# Designing a minibinder for a DUF4440 domain-containing protein

The target is a DUF4440 domain-containing protein.

Target sequence: MNNINPYFNELDEIHVEIEALFNGSADEGALQRIMARFAPQFTLVMTSGIALDHAGVREIFSKLHGARPGSQITIRDKEIVAEYPSAAVVKYREYQRDGAGNANVRRSTAVMDLDAHGKVTWRHLQETFCSE

Starting binder sequence: DELREFLEKFSDKELIALYRLAERAMKKNQDAMKAAGGKGSPAAQALDRFLQRVIGTILYILAKRP

A model of the two together, with the target as the first chain:
């Protein structure tokens, strides 16, 4: 049964791939598949306020491959902030933890595009660390 | 700045280890602030901001290195 919200499906699908990348279980093509989900002009504002572009995000994912053994990522509270014919602004919570007791929670807002084939692409993401 | 100059001296492997330590320390400090009524002392709040800055600086350095 397909989820009828393609933006919410993409939130879940990309984080399954990222989780596998972080915990070292991802296959050889995983980085390329993850990066293909981002628009070439994608920008990220990290929790620190520092901005990265597509290339910087690729470097982060490349360097964090296997860096979080036992990594688990859970997405909660997915919500449409605004929806347009071929785009949406969504918000969600992201819970990350690993097998060494590291954990964090983020509140995130993403701008996402939807193409004619139903494929979602990330245009922009902003994240803020939070306690819950 | 001074934090970035200091951190630039470490290898990627060392920076990843520091990132994980900072993340753990941040969580411990946040849990302590929550147990103390949610605000924490001014010192705990300053430590939280500092640890977030350390994490972000490390990730930025890693993102810019070839």
């Amino acid at each position: 049964m397909n989820n009828i919200n393609p933006y919410f499906n993409e939130l879940d699908e990309i984080h399954v791939e990222i989780e596998a990348l972080f915990n070292g279980s991802a296959d050889e093509g995983a980085l390329q598949r993850i990066m293909a989900r981002f628009a070439p002009q994608f920008t990220l504002v990290m929790t620190s306020g520092i901005a990265l572009d597509h290339a910087g995000v690729r470097e982060i994912f490349s360097k964090l491959h296997g860096a979080r053994p036992g990594s688990q990522i859970t997405i909660r509270d997915k919500e449409i902030v605004a929806e347009y014919p071929s785009a949406a602004v969504v918000k969600y919570r992201e819970y990350q933890r690993d097998g060494a007791g590291n954990a964090n929670v983020r509140r995130s807002t993403a701008v996402m595009d939807l193409d004619a084939h139903g494929k979602v692409t990330w245009r922009h993401l902003q994240e803020t660390f939070c306690s819950e | 700045d001074e934090l970035r100059e200091f951190l630039e001296k470490f290898s990627d492997k060392e920076l990843i280890a520091l990132y994980r330590l900072a993340e753990r320390a941040m969580k411990k400090n946040q849990d302590a602030m929550k147990a103390a009524g949610g605000k924490g002392s001014p010192a705990a709040q300053a430590l939280d901001r500092f640890l977030q800055r350390v994490i972000g600086t490390i990730l930025y350095i890693l993102a810019k290195r070839p």

All structures and binding outcomes here are computed predictions, untested by experiment.

## Design 1

Q: Relative to the starting design, is the variant with Glu23 to Gln and Leu62 to Asp predicted to bind more tightly or more loosely?

A: Far more loosely. In the starting binder, Glu23 forms a salt bridge with target Arg68 and a hydrogen bond to target Asn104, while Leu62 rests against target Lys63. The variant cannot be placed reliably on the target. Losing either the charge pair or the nonpolar contact could be responsible. The starting design remains the running best.

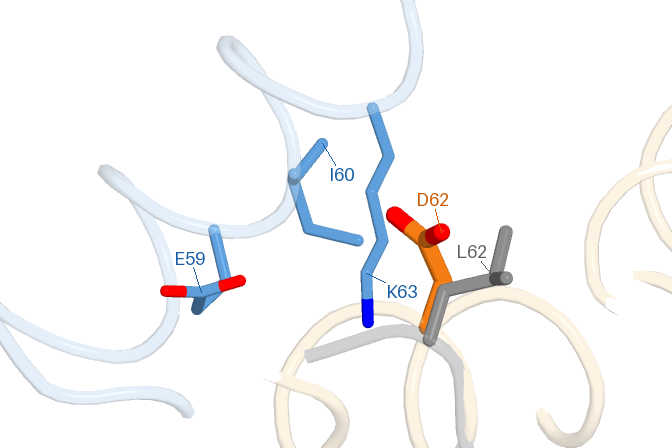
Leu62 to Asp, overlaid on the earlier pose, with the old side chain gray, the new one orange and target Glu59, Ile60 and Lys63 blue. Only one of the repeated predictions is pictured each time, with dashes for its possible hydrogen bonds; a bond that most other predictions lack is treated as absent in the text.

## Design 2

Q: Is predicted binding worse or better with Leu62 to Trp and Arg65 to Leu?

A: Far worse. Both original binder residues make backbone hydrogen bonds with target Lys63, and the variant has no dependable bound structure. A bulky ring at the end of helix 3, or a nonpolar residue in the following loop, may disturb that arrangement. Neither replacement is kept.

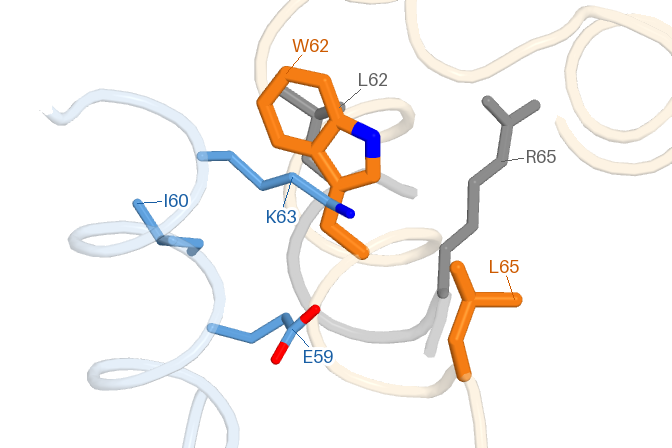
Leu62 to Trp and Arg65 to Leu, with target Glu59, Ile60 and Lys63.

## Design 3

Q: Do Met26 to Leu, Lys28 to Arg and Ile55 to Glu make the modelled association less stable?

A: No, it becomes more stable. Binder positions 26 and 55 lie against target Phe129 before and after, and position 28 has no lasting target contact in either form. The contacts do not explain the gain, and no single replacement can take the credit. All three enter the running best.

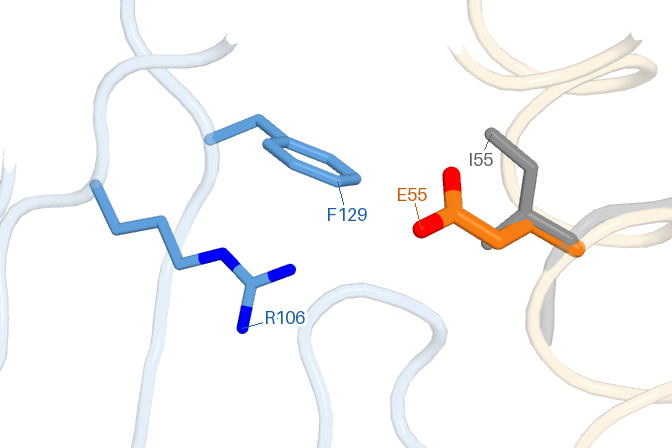
Ile55 to Glu, with target Arg106 and Phe129.

## Design 4

Q: True or false: Lys27 to Arg with Gln52 to Met is predicted to cost the binder some of its binding.

A: True, and the loss is large. Binder Lys27 sits against target Ala103, whereas arginine only grazes nearby residues. Binder Met52 keeps the contact with target Phe129, but binder Glu55 loses it. Salt bridges from binder Arg20 to target Asp98 and from binder Lys34 to target Glu132 also disappear, suggesting a disturbance that spreads across the interface. The running best stands.

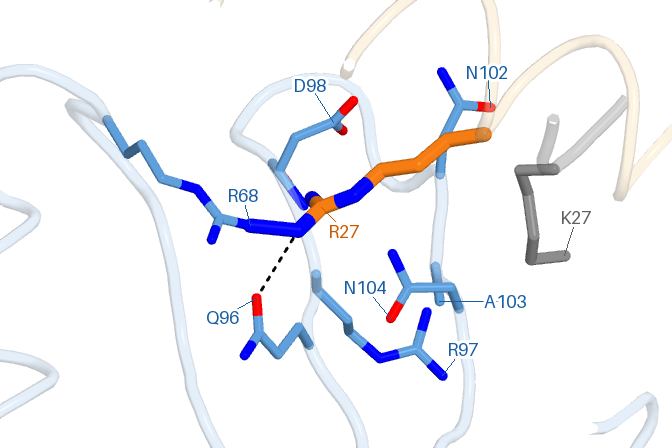
Lys27 to Arg, with target residues including Arg68, Asp98, Asn102 and Ala103.

## Design 5

Q: What is the expected binding outcome of Glu55 to Ile with Ala63 to Met, relative to the running best?

A: Likely much impaired. Binder Ala63 nestles among target Leu52, Gly56 and Ile60, and binder Glu55 touches target Phe129. No convincing complex emerges for the variant. Because the starting binder accommodates Ile55, crowding by the longer Met63 is the likelier cause, although it is not tested alone. Both replacements are dropped.

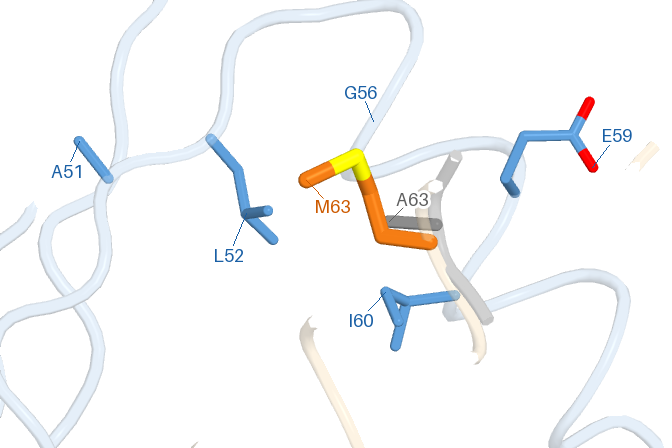
Ala63 to Met, with target Ala51, Leu52, Gly56, Glu59 and Ile60.

## Design 6

Q: Is the variant with Arg20 to Asn and Glu23 to Asp predicted to be a tighter or a looser binder than the running best?

A: Tighter. Binder Asn20 keeps the hydrogen bond to the backbone of target Ala67 and trades a salt bridge with target Asp98 for a hydrogen bond to target Arg68. Binder Asp23 retains the salt bridge to that arginine but gives up contacts with target Asn102 and Asn104.

Short polar side chains may suit target Arg68, especially with a neighbouring positive charge removed. Contacts also shift elsewhere: binder Lys27 gains target Gln96, while binder Glu55 leaves target Phe129. Both replacements are carried forward.

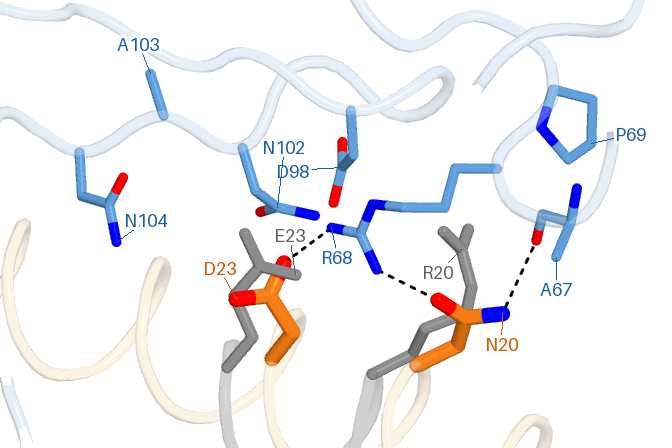
Arg20 to Asn and Glu23 to Asp, with target residues including Ala67, Arg68, Asp98 and Asn104.

## Design 7

Q: Is computed binding worse or better with Arg28 to Val and Gln52 to Tyr?

A: Much worse. Binder Arg28 now leans on target Asn102, which the shorter valine hardly reaches. Binder Tyr52 keeps target Phe129 and adds contact with target Thr47 and a hydrogen bond to the backbone of target Val105. However, binder Leu26 loses target Phe129, and binder Gln30 loses its hydrogen bond to target Asn104. The losses appear to outweigh the additions, and the running best is unchanged.

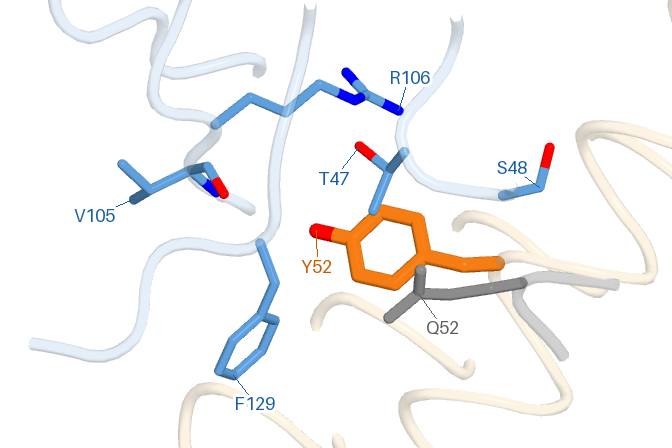
Gln52 to Tyr, with target Thr47, Ser48, Val105, Arg106 and Phe129.

## Design 8

Q: Do Ile16 to Tyr and Ala63 to Ile make the predicted association less stable?

A: Yes, far less stable. Binder Ile16 fits against target Lys63 and Leu64, and binder Ala63 against target Leu52, Gly56 and Ile60. With both enlarged, the binder's placement is uncertain. As in design 5, binder position 63 may lack room, though the tyrosine could also contribute. Neither replacement is kept.

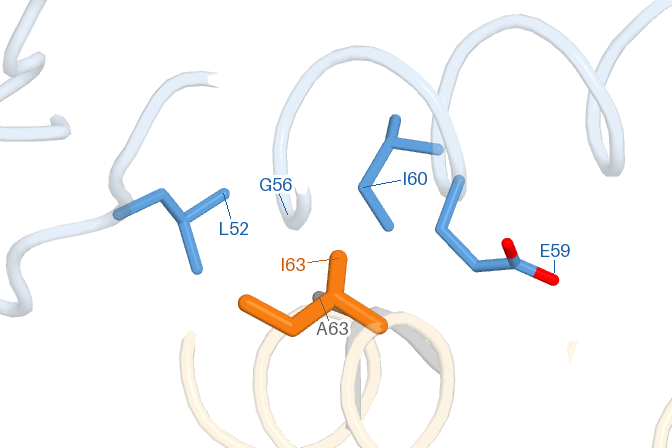
Ala63 to Ile, overlaid on the earlier pose, with target Leu52, Gly56, Glu59 and Ile60.

## Design 9

Q: True or false: Asp23 to Glu, Leu59 to Ile and Pro66 to Gln together are expected to weaken binding.

A: True, by a wide margin. Binder Glu23 keeps the salt bridge with target Arg68 and regains a hydrogen bond to target Asn104. Binder Ile59 still meets target Met46 and Ile60, and binder position 66 stays marginal. These contacts explain little, but binder Lys27 loses its packing against target Gln96 and Asn104, which may matter. All three replacements are discarded.

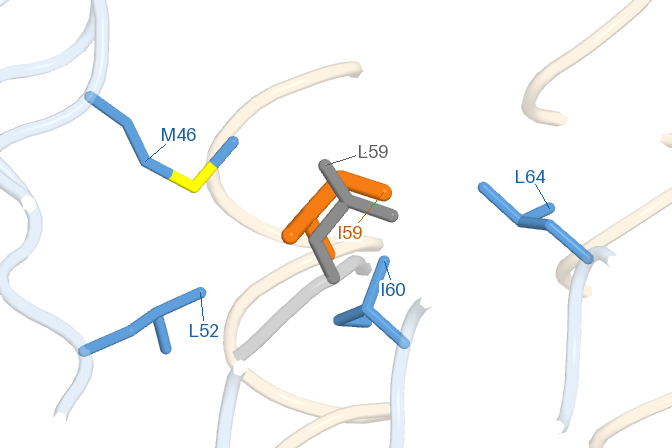
Leu59 to Ile, with target Met46, Leu52, Ile60 and Leu64.

## Design 10

Q: What binding outcome is expected from Arg24 to Met, Leu59 to Phe and Arg65 to Glu?

A: Likely comparable to the running best. Binder Phe59 keeps target Met46 and Ile60 and also reaches target Leu64. Binder position 65 loses its backbone hydrogen bond with target Lys63, binder Ala63 loses target Leu52, and binder position 24 only skims the target either way. Gains and losses may cancel. The replacements are not carried forward.

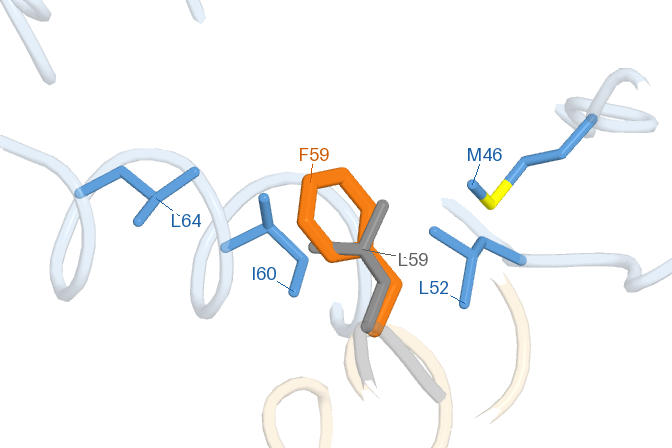
Leu59 to Phe, with target Met46, Leu52, Ile60 and Leu64.

## Design 11

Q: With Leu18 to Ile and Asn20 to Ser, is modelled binding tighter or looser than for the running best?

A: Looser. Binder position 18 makes no consistent target contact in either form. Binder Ser20 still bonds to the backbone of target Ala67 but lacks asparagine's hydrogen bond to target Arg68, probably because it is too short. Binder Tyr19 picks up a bond to that arginine, apparently without compensating. An effect of Ile18 on the binder's helix cannot be excluded. The running best stands.

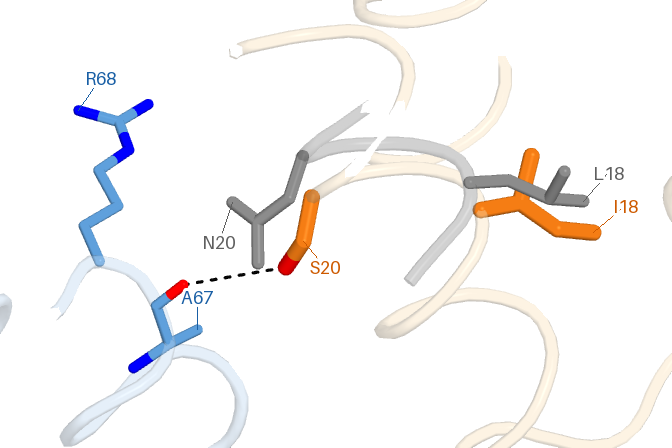
Asn20 to Ser and Leu18 to Ile, with target Ala67 and Arg68.

## Design 12

Q: Is predicted binding worse or better with Asp31 to Glu?

A: Better. Binder Asp31 has no persistent partner on the target, whereas Glu31 lies against target Asn102 and hydrogen bonds to the backbone of target Ala103. The charge is the same, so the reach of an extra methylene group probably explains the gain, which comes even though binder Ala63 loses target Leu52. Glu31 joins the running best.

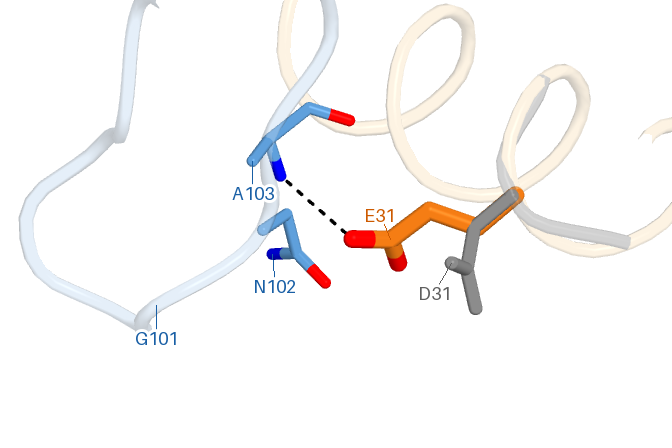
Asp31 to Glu, with target Gly101, Asn102 and Ala103.

## Design 13

Q: Does Tyr19 to Lys make the modelled association less stable?

A: Yes, much less stable. Binder Tyr19 rests against target Arg68, and lysine puts a positive charge beside that positive side chain. Binder Asn20 also loses its hydrogen bond to the arginine, and binder Lys27 exchanges packing against target Gln96 and Arg97 for new polar contacts. Repulsion and the loss of the aromatic surface are both plausible causes. Tyr19 stays.

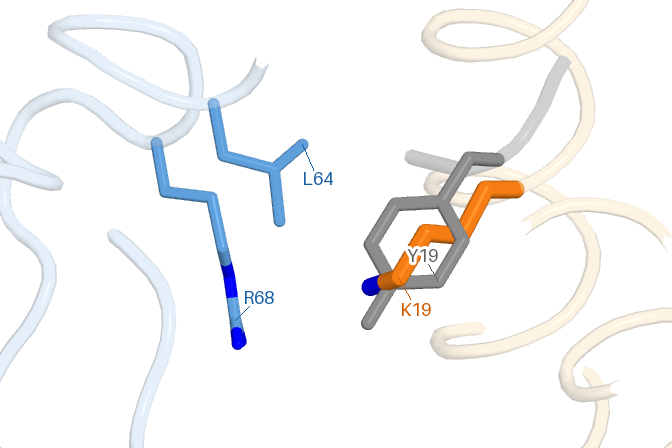
Tyr19 to Lys, with target Leu64 and Arg68.

## Design 14

Q: True or false: Gly56 to Ala is predicted to cost the binder some binding.

A: True, some is lost. Either residue at binder position 56 only brushes target Met46, Ser48 and Ile50, so the local contacts give no clear reason. Binder Gln30 does lose contact with target Phe129, hinting that the added methyl group shifts how the helices sit. Gly56 stays.

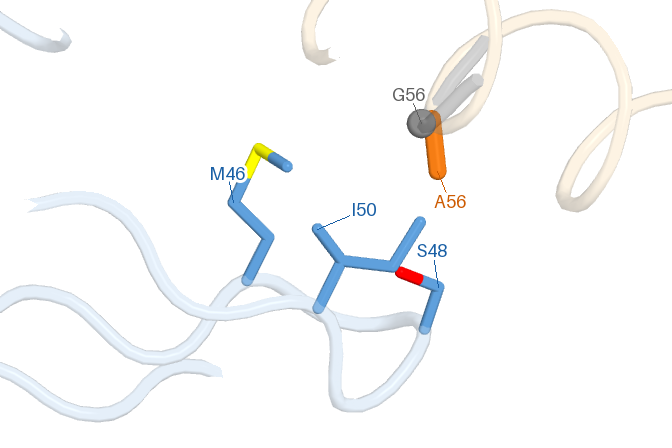
Gly56 to Ala, with target Met46, Ser48 and Ile50.

## Design 15

Q: Relative to the running best, what binding is expected with Asn20 to Tyr, Arg28 to Ser and Thr57 to Ser?

A: Likely severely impaired. In the running best, Asn20 bonds to target Ala67 and Arg68, Arg28 meets target Asn102, and Thr57 scarcely reaches target Ile50. The variant yields no trustworthy bound arrangement. Tyrosine may be too large for asparagine's site, or Ser28 too short, but the effects cannot be separated. None is kept.

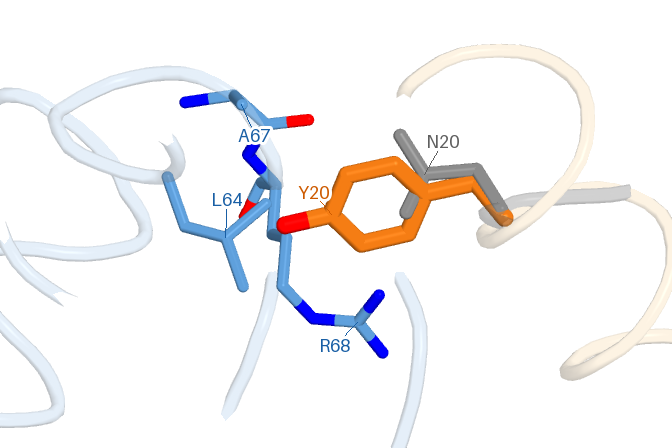
Asn20 to Tyr, overlaid on the earlier pose, with target Leu64, Ala67 and Arg68.

## Design 16

Q: Is the Lys27 to Arg variant predicted to be a tighter or a looser binder than the running best?

A: Looser. Binder Lys27 lies along target Gln96, Arg97, Asp98, Asn102, Ala103 and Asn104. Arginine adds hydrogen bonds to target Gln96 and Asn102 but loses packing against target Arg97, Asp98 and Ala103, and binder Gln30 loses its bond to target Asn104. Lysine's slimmer tip may fit this surface better, which is also consistent with design 4. Lys27 stays.

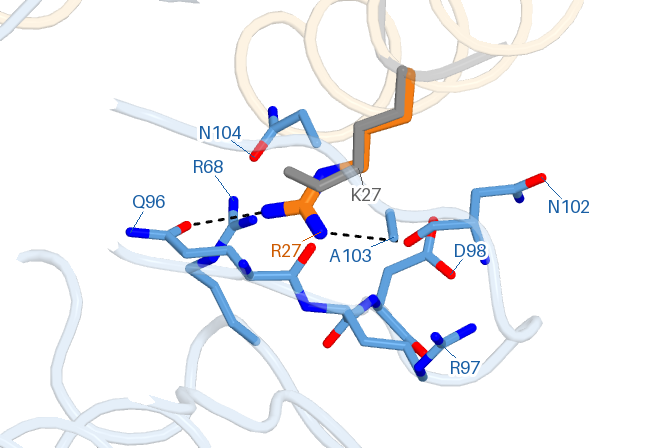
Lys27 to Arg, with target Arg68, Gln96, Arg97, Asp98, Asn102, Ala103 and Asn104.

## What the predictions favor

The overall best is design 12, which has a confidently modelled interface and is predicted to bind far better than the start. It carries Arg20 to Asn, Glu23 to Asp, Met26 to Leu, Lys28 to Arg, Asp31 to Glu and Ile55 to Glu.

Final binder sequence: DELREFLEKFSDKELIALYNLADRALKRNQEAMKAAGGKGSPAAQALDRFLQRVEGTILYILAKRP

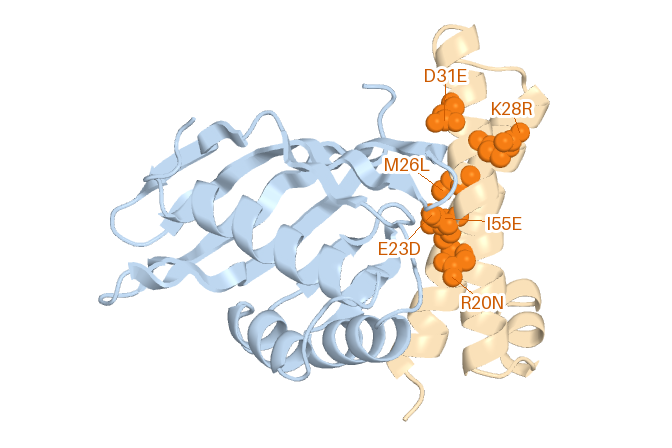
The final complex, with the target pale blue, the binder pale orange and side chains that differ from the start as orange spheres.

Around target Arg68, the predictions favor an aromatic residue, a small amide and a short acid on binder helix 2: Tyr19, Asn20 and Asp23. Along the target stretch from Gln96 to Asn104, they favor lysine at binder position 27 and side chains with enough reach at 28 and 31, here arginine and glutamate. Binder Arg24 pairs with target Asp98, and binder Gln30 bonds to target Asn104.

The target's nonpolar residues are mostly met by uncharged side chains. Binder Leu26, Gln30 and Gln52 gather around target Phe129, while binder Ile16, Leu59, Tyr60 and Ala63 cover the patch formed by target Met46, Ile50, Ile60 and Leu64. Target Lys63 takes a salt bridge from binder Asp12 and backbone hydrogen bonds from binder Leu62 and Arg65.

Single replacements argue against lysine at binder position 19, arginine at 27 and even alanine in place of Gly56. Combined replacements suggest, less firmly, avoiding bulk at binder position 63, a charge or large ring at 62, and serine or tyrosine at 20. The predictions favor side chains that fit their site without dislodging neighbouring contacts, and an added hydrogen bond alone is no assurance of a gain.